Minibinder mutations against a putative nickel-responsive regulator

The binder covers one face of a β-sheet in a putative nickel-responsive regulator, a surface of valines and leucines bordered by histidines and threonines. The 87-residue minibinder lays its first helix across this face and pairs its fifth strand with the sheet's edge. Every structure and outcome here is computed rather than measured.

Target sequence: MKSGSFGRRPGGIVKKRQTTSNSRGIVQRFGVSMEPALLRRFDALIARKGYATRSEALRDMVRAALAEEALTDERAEVVVTIVLVYDHHLRNLTARLTQHQHDALDLITATLHVHLDEHRCLEVLVARGRYGRVRRFADSLISMKGVQHGDVMVTTLG

Starting binder: MNVIDLIVFALEQMGYEVEVIIEKIPESEDEEYYLVTIKAYKEGEPPIELKFIRSKDFEEKLAKNGRVEFETLNGNKVELTLHKELN

Each design is compared with the baseline, the best design so far. Residues belong to the binder unless labelled as the target's.

The first design is E43→R + L50→M. Loop residue E43 has no lasting target contact, while L50, in the third strand, rests on target V114. Predicted binding is indistinguishable from the baseline, which stays. R43 remains uninvolved and M50 keeps the contact, so either greasy side chain seems to serve.

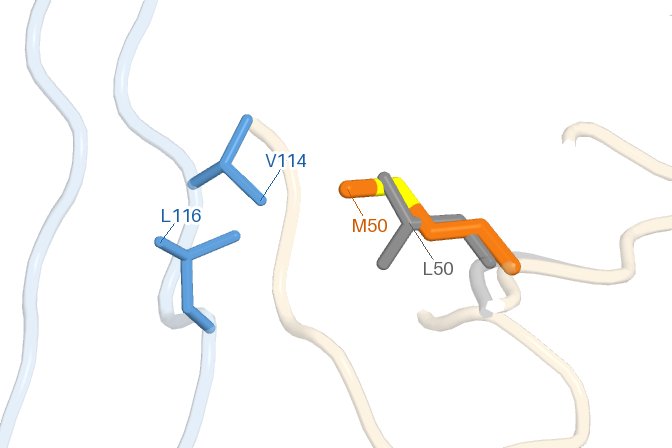
L50→M beside target V114 and L116, with the old side chain gray, the new one orange and target residues blue. Only one of the repeated predictions is pictured each time, with dashes for its possible hydrogen bonds; the description keeps to bonds found in a majority of the models.

L6→F + F9→Y + E43→D alters the loop and the helix, where L6 grazes target L112 and V126, and F9 lies on target T81 and M153. The modelled association deteriorates. F6 reaches target V126 and Y9 keeps its partners, while K84, near the binder's end, leaves target T109. These contacts do not clearly explain the decline.

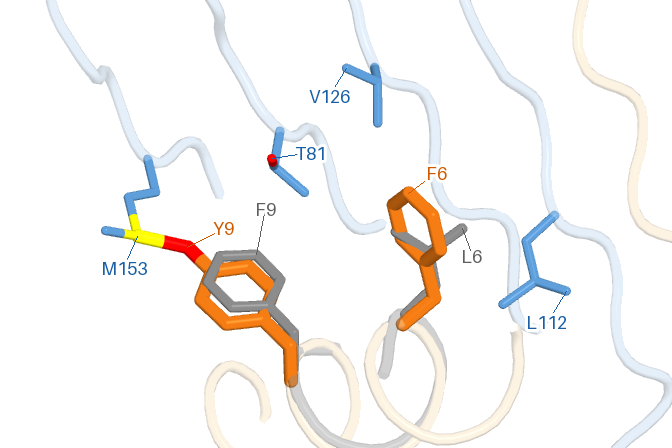
F9→Y and L6→F near target T81, L112, V126 and M153.

F9→W + E79→N changes the same aromatic residue along with E79, whose backbone pairs with target H113. Predicted binding weakens. W9 adds target V83 and the pairing survives, but K84 loses its hydrogen bond to target D106. Larger rings at position 9 may be unhelpful, though neither is tested alone.

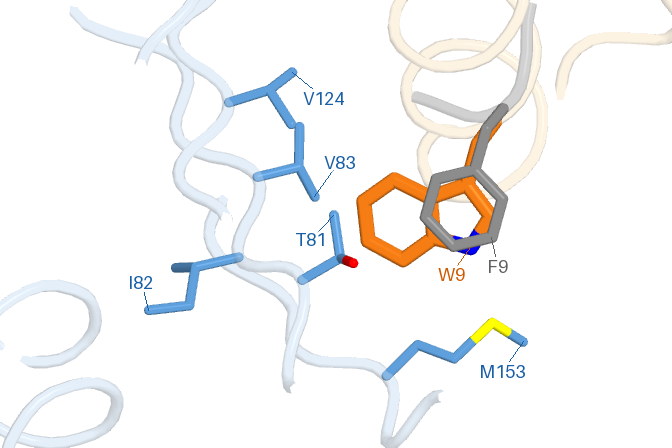
F9→W near target T81, V83 and M153.

A10→D + E79→V pairs another change at 79 with one at A10, which points from the helix onto target V83 and L122. The variant is predicted to engage the target far less strongly, and no reliable bound arrangement emerges. Burying a carboxylate among hydrophobic side chains is the likely cause, since it gives up water without gaining a partner.

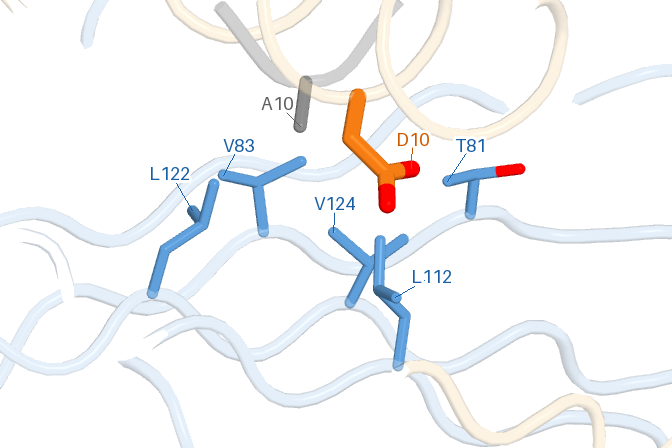
A10→D, overlaid on the baseline's pose, among target V83, L122 and V124.

In K77→T + K84→N, the original K77 pairs with and leans on target H115, and K84 touches target D106 and T109. Together the mutations impair predicted binding. T77 preserves both interactions, whereas N84 has no steady partner, suggesting that the shorter side chain at 84 is the cost.

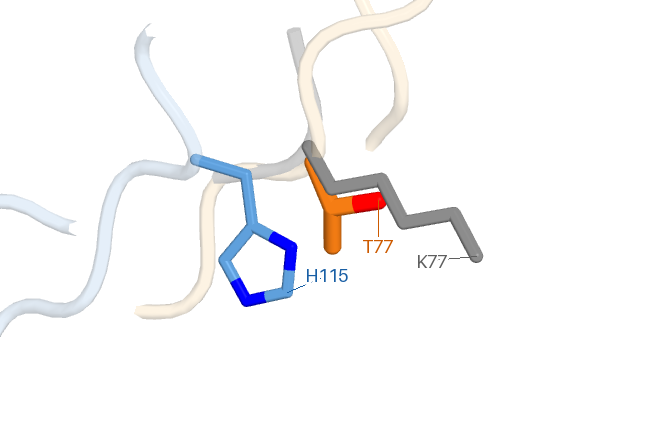
K77→T beside target H115.

F9→K + N76→Q + E79→T removes the ring over target T81 and M153 and changes two fifth-strand residues, including N76, which hydrogen-bonds to the backbone of target H115 and L116. The design is predicted to be tighter and becomes the baseline. Q76 lies against both residues and keeps the bond to target L116. K9 makes no steady contact, but Q13 gains hydrogen bonds to target D151 and the backbone of target T81. Losing the ring may let the helix settle differently, although the credit cannot be divided.

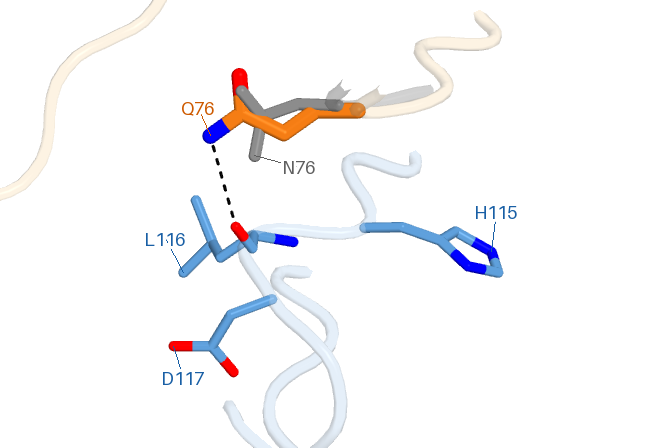
N76→Q beside target H115, L116 and D117.

L80→F + H83→Y acts farther along the paired edge, where L80 touches target L112 and H83 sits on target I108, T109 and A110. The modelled association improves, and both mutations are carried forward. F80 adds target A110, Y83 reaches target L105, and M1 settles onto target A110 and V126. The larger rings plausibly cover this nonpolar end of the site more fully.

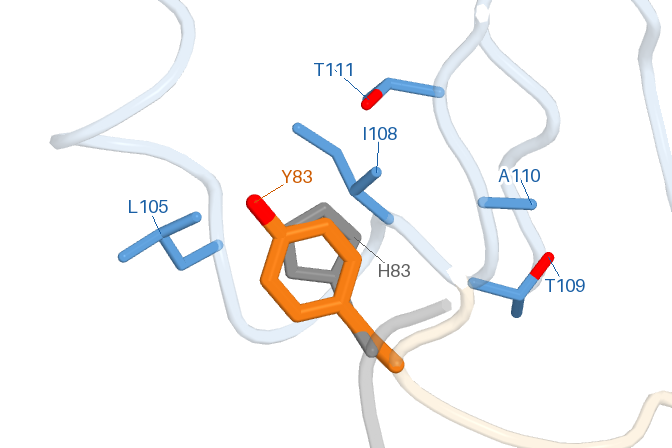
H83→Y near target L105, I108, T109 and A110.

Next is L6→M + Q13→E + K77→Y. L6 now contacts target L112, V124 and V126, Q13 hydrogen-bonds to target T81 and D151, and K77 pairs with target H115. Predicted binding deteriorates sharply. Y77 stays paired and M6 loses target V126, while E13 forfeits both hydrogen bonds and brings a negative charge close to target D151. Repulsion there is the likeliest explanation.

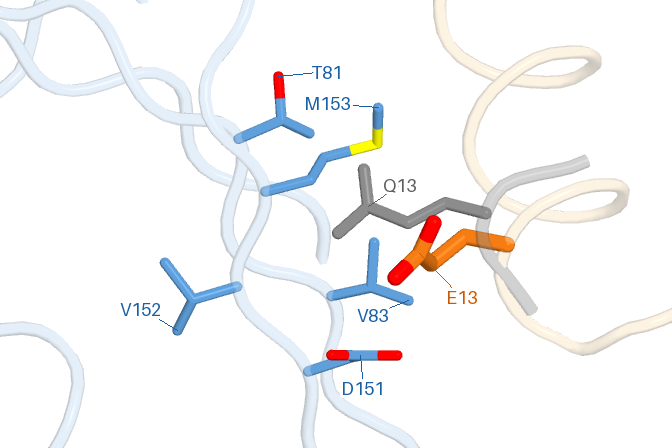
Q13→E near target T81, V83, D151 and M153.

I7→V + Q13→R shortens a helix residue resting on target L112 and again replaces the glutamine beside target D151. The variant is expected to engage the target about as strongly as the baseline and is not kept. R13 forms a salt bridge with target D151 but gives up target T81 and V83, and V7 only brushes target L112. Charge pairing may merely offset the lost packing.

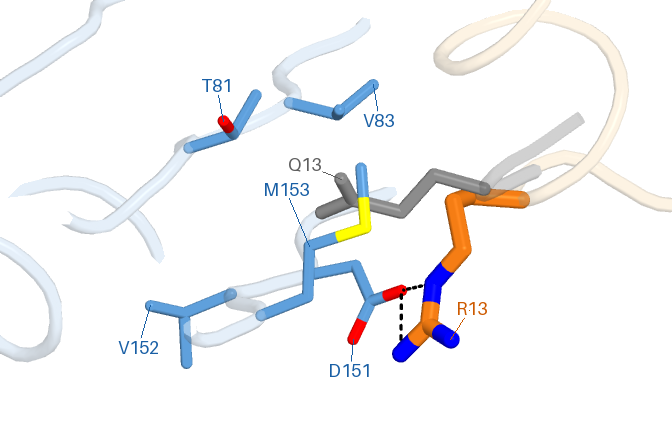
Q13→R near target T81, V83, D151 and M153.

A10→G + Q13→M removes the methyl group now touching target V124 and the amide bonded to target T81 and D151. The pair improves predicted binding and sets the new baseline. M13 spreads over target T81, V83, D151, V152 and M153, with a backbone hydrogen bond to target H149. G10 makes little contact, and M14 shifts onto target L116 and L122. A flexible nonpolar chain appears to suit this patch, perhaps helped by the room glycine leaves.

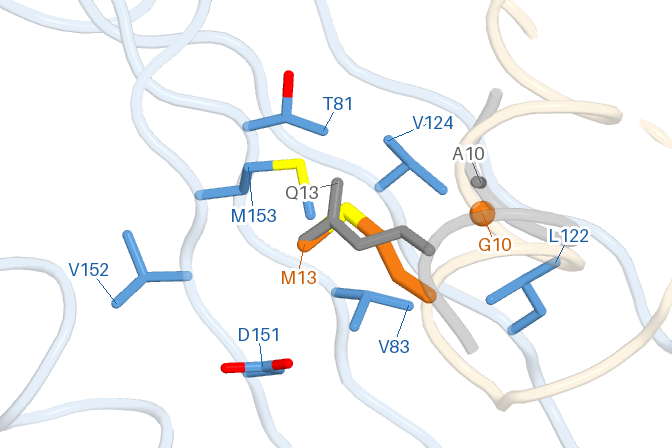
Q13→M and A10→G over target V83, L122, V124, D151 and M153.

I21→E + T79→E changes a first-strand residue with no steady target contact and the threonine paired with target H113. The prediction is essentially unchanged, and the baseline stands. E21 stays clear of the target and E79 keeps the pairing, which suggests that threonine contributed little to the earlier gain.

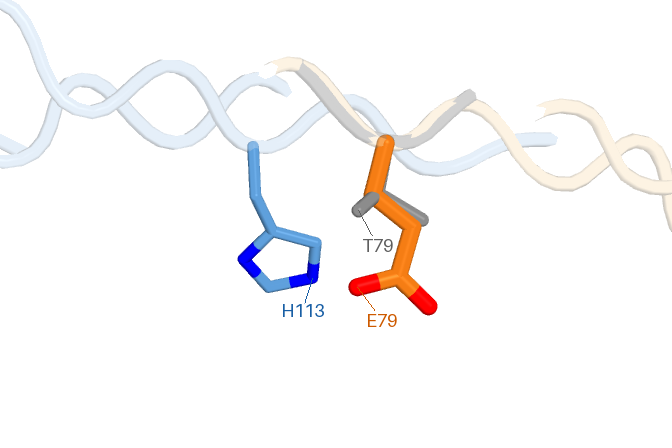
T79→E beside target H113.

M14→F + K77→A + T79→M replaces the helix methionine lying on target V85, L116 and L122, plus the residues paired with target H115 and H113. The modelled association holds level, so none is adopted. F14 adds target H149 and M79 leans on target H113, without evident benefit. Even alanine at 77 preserves the pairing, as expected for bonds made by the backbone.

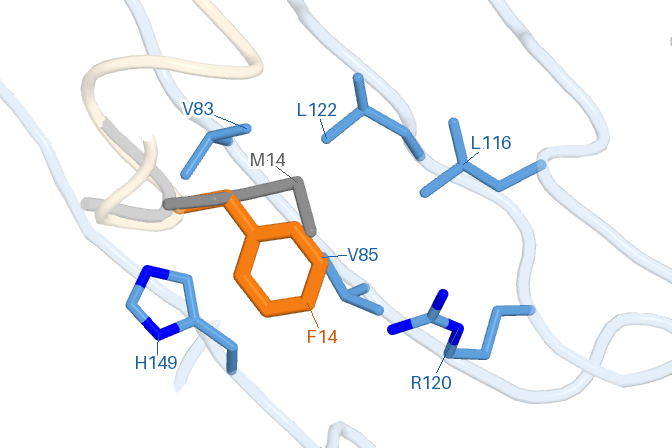
M14→F among target V85, L116, L122 and H149.

V78→K + F80→L changes V78, which sits on target V114, and F80, by now only skimming target A110, T111 and L112. Predicted binding falls steeply, with no dependable model of the complex. Leucine at 80 was compatible with earlier baselines, so suspicion falls on K78, which would push a charge into a hydrophobic contact.

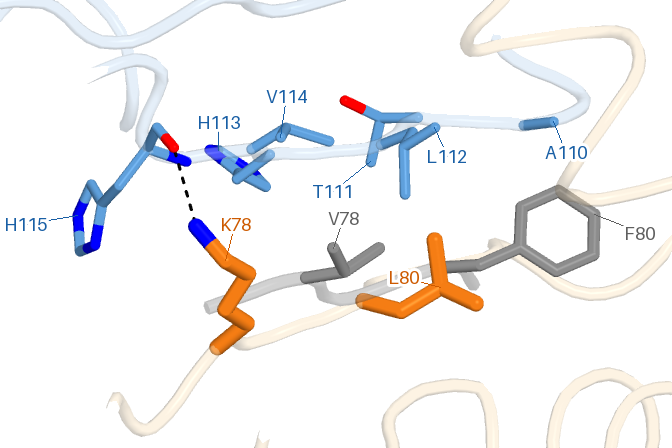
V78→K and F80→L along target A110 to H115.

M13→I + Q76→L replaces the methionine spanning target T81, V83 and D151 to M153, and the glutamine against target H115 and L116. The variant is predicted to engage the target less strongly. I13 loses target V152 and the bond to target H149, while L76 trades target H115 for V114. Branched side chains may fit less well than the longer ones, but either mutation could be responsible.

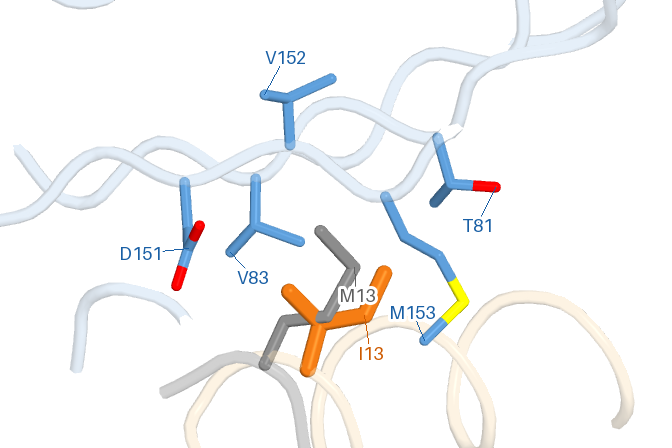
M13→I near target V83, D151, V152 and M153.

T81→N + Y83→H changes the residue paired with target T111 and the ring that reaches target L105. The pair has no clear effect on predicted binding and is not retained. N81 adds a hydrogen bond to target T111, and H83 exchanges target L105 for A110. The changes may compensate, or tyrosine may simply be dispensable.

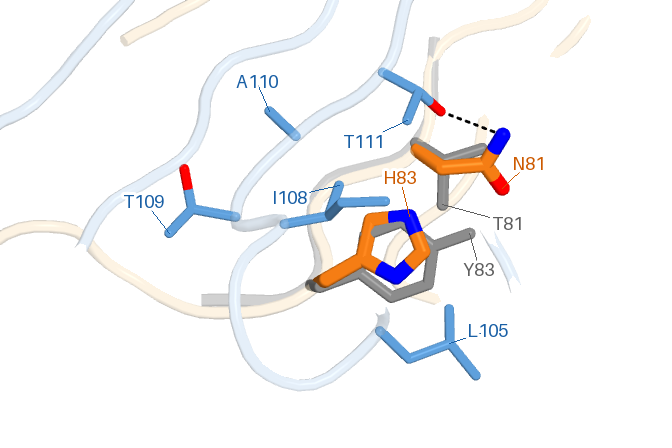
Y83→H and T81→N near target L105, T109, A110 and T111.

T79→L + N87→H revisits the partner of target H113 and alters the terminal residue, which grazes target R128 and G158. Predicted binding is comparable, leaving the baseline in place. L79 keeps the backbone pairing and H87 hardly meets target R128, so neither side chain seems important.

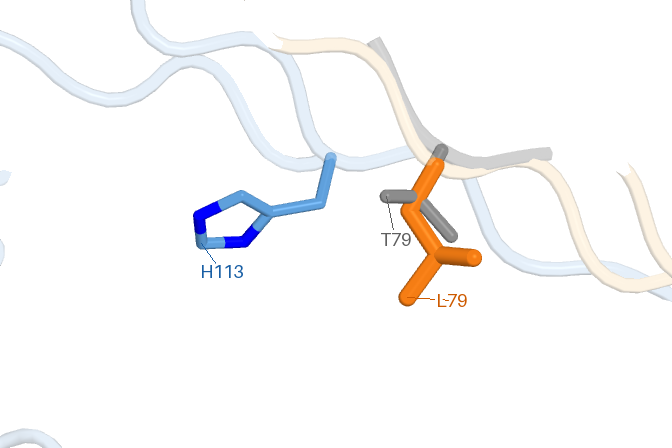
T79→L beside target H113.

The best design overall carries F9→K + A10→G + Q13→M + N76→Q + E79→T + L80→F + H83→Y. It is predicted to bind far better than the starting binder, with a confidently modelled interface.

Final binder: MNVIDLIVKGLEMMGYEVEVIIEKIPESEDEEYYLVTIKAYKEGEPPIELKFIRSKDFEEKLAKNGRVEFETLNGQKVTFTLYKELN

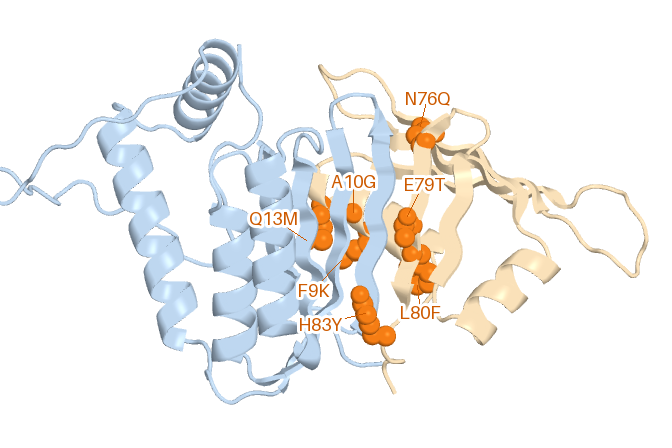
The final complex, with the target pale blue, the binder pale orange and side chains that differ from the start shown as orange spheres.

The predictions favor a binder whose backbone at 77, 79, 81 and 83 pairs with target H115, H113, T111 and T109. Side chains at 77 and 79 have considerable freedom, while 78 should stay hydrophobic against target V114. The favored design flanks this strand with glutamine at 76, rings at 80 and 83, and lysine at 84.

On the helix, the predictions favor nonpolar residues at 6, 7 and 14 over target L112, V126, V85 and L122, a tiny residue at 10, and methionine at 13 between target V83 and M153. Bulky rings at 9 show no advantage. The main things to avoid, each inferred from combined mutations, are a buried charge at 10 or 78 and an acidic residue at 13 beside target D151.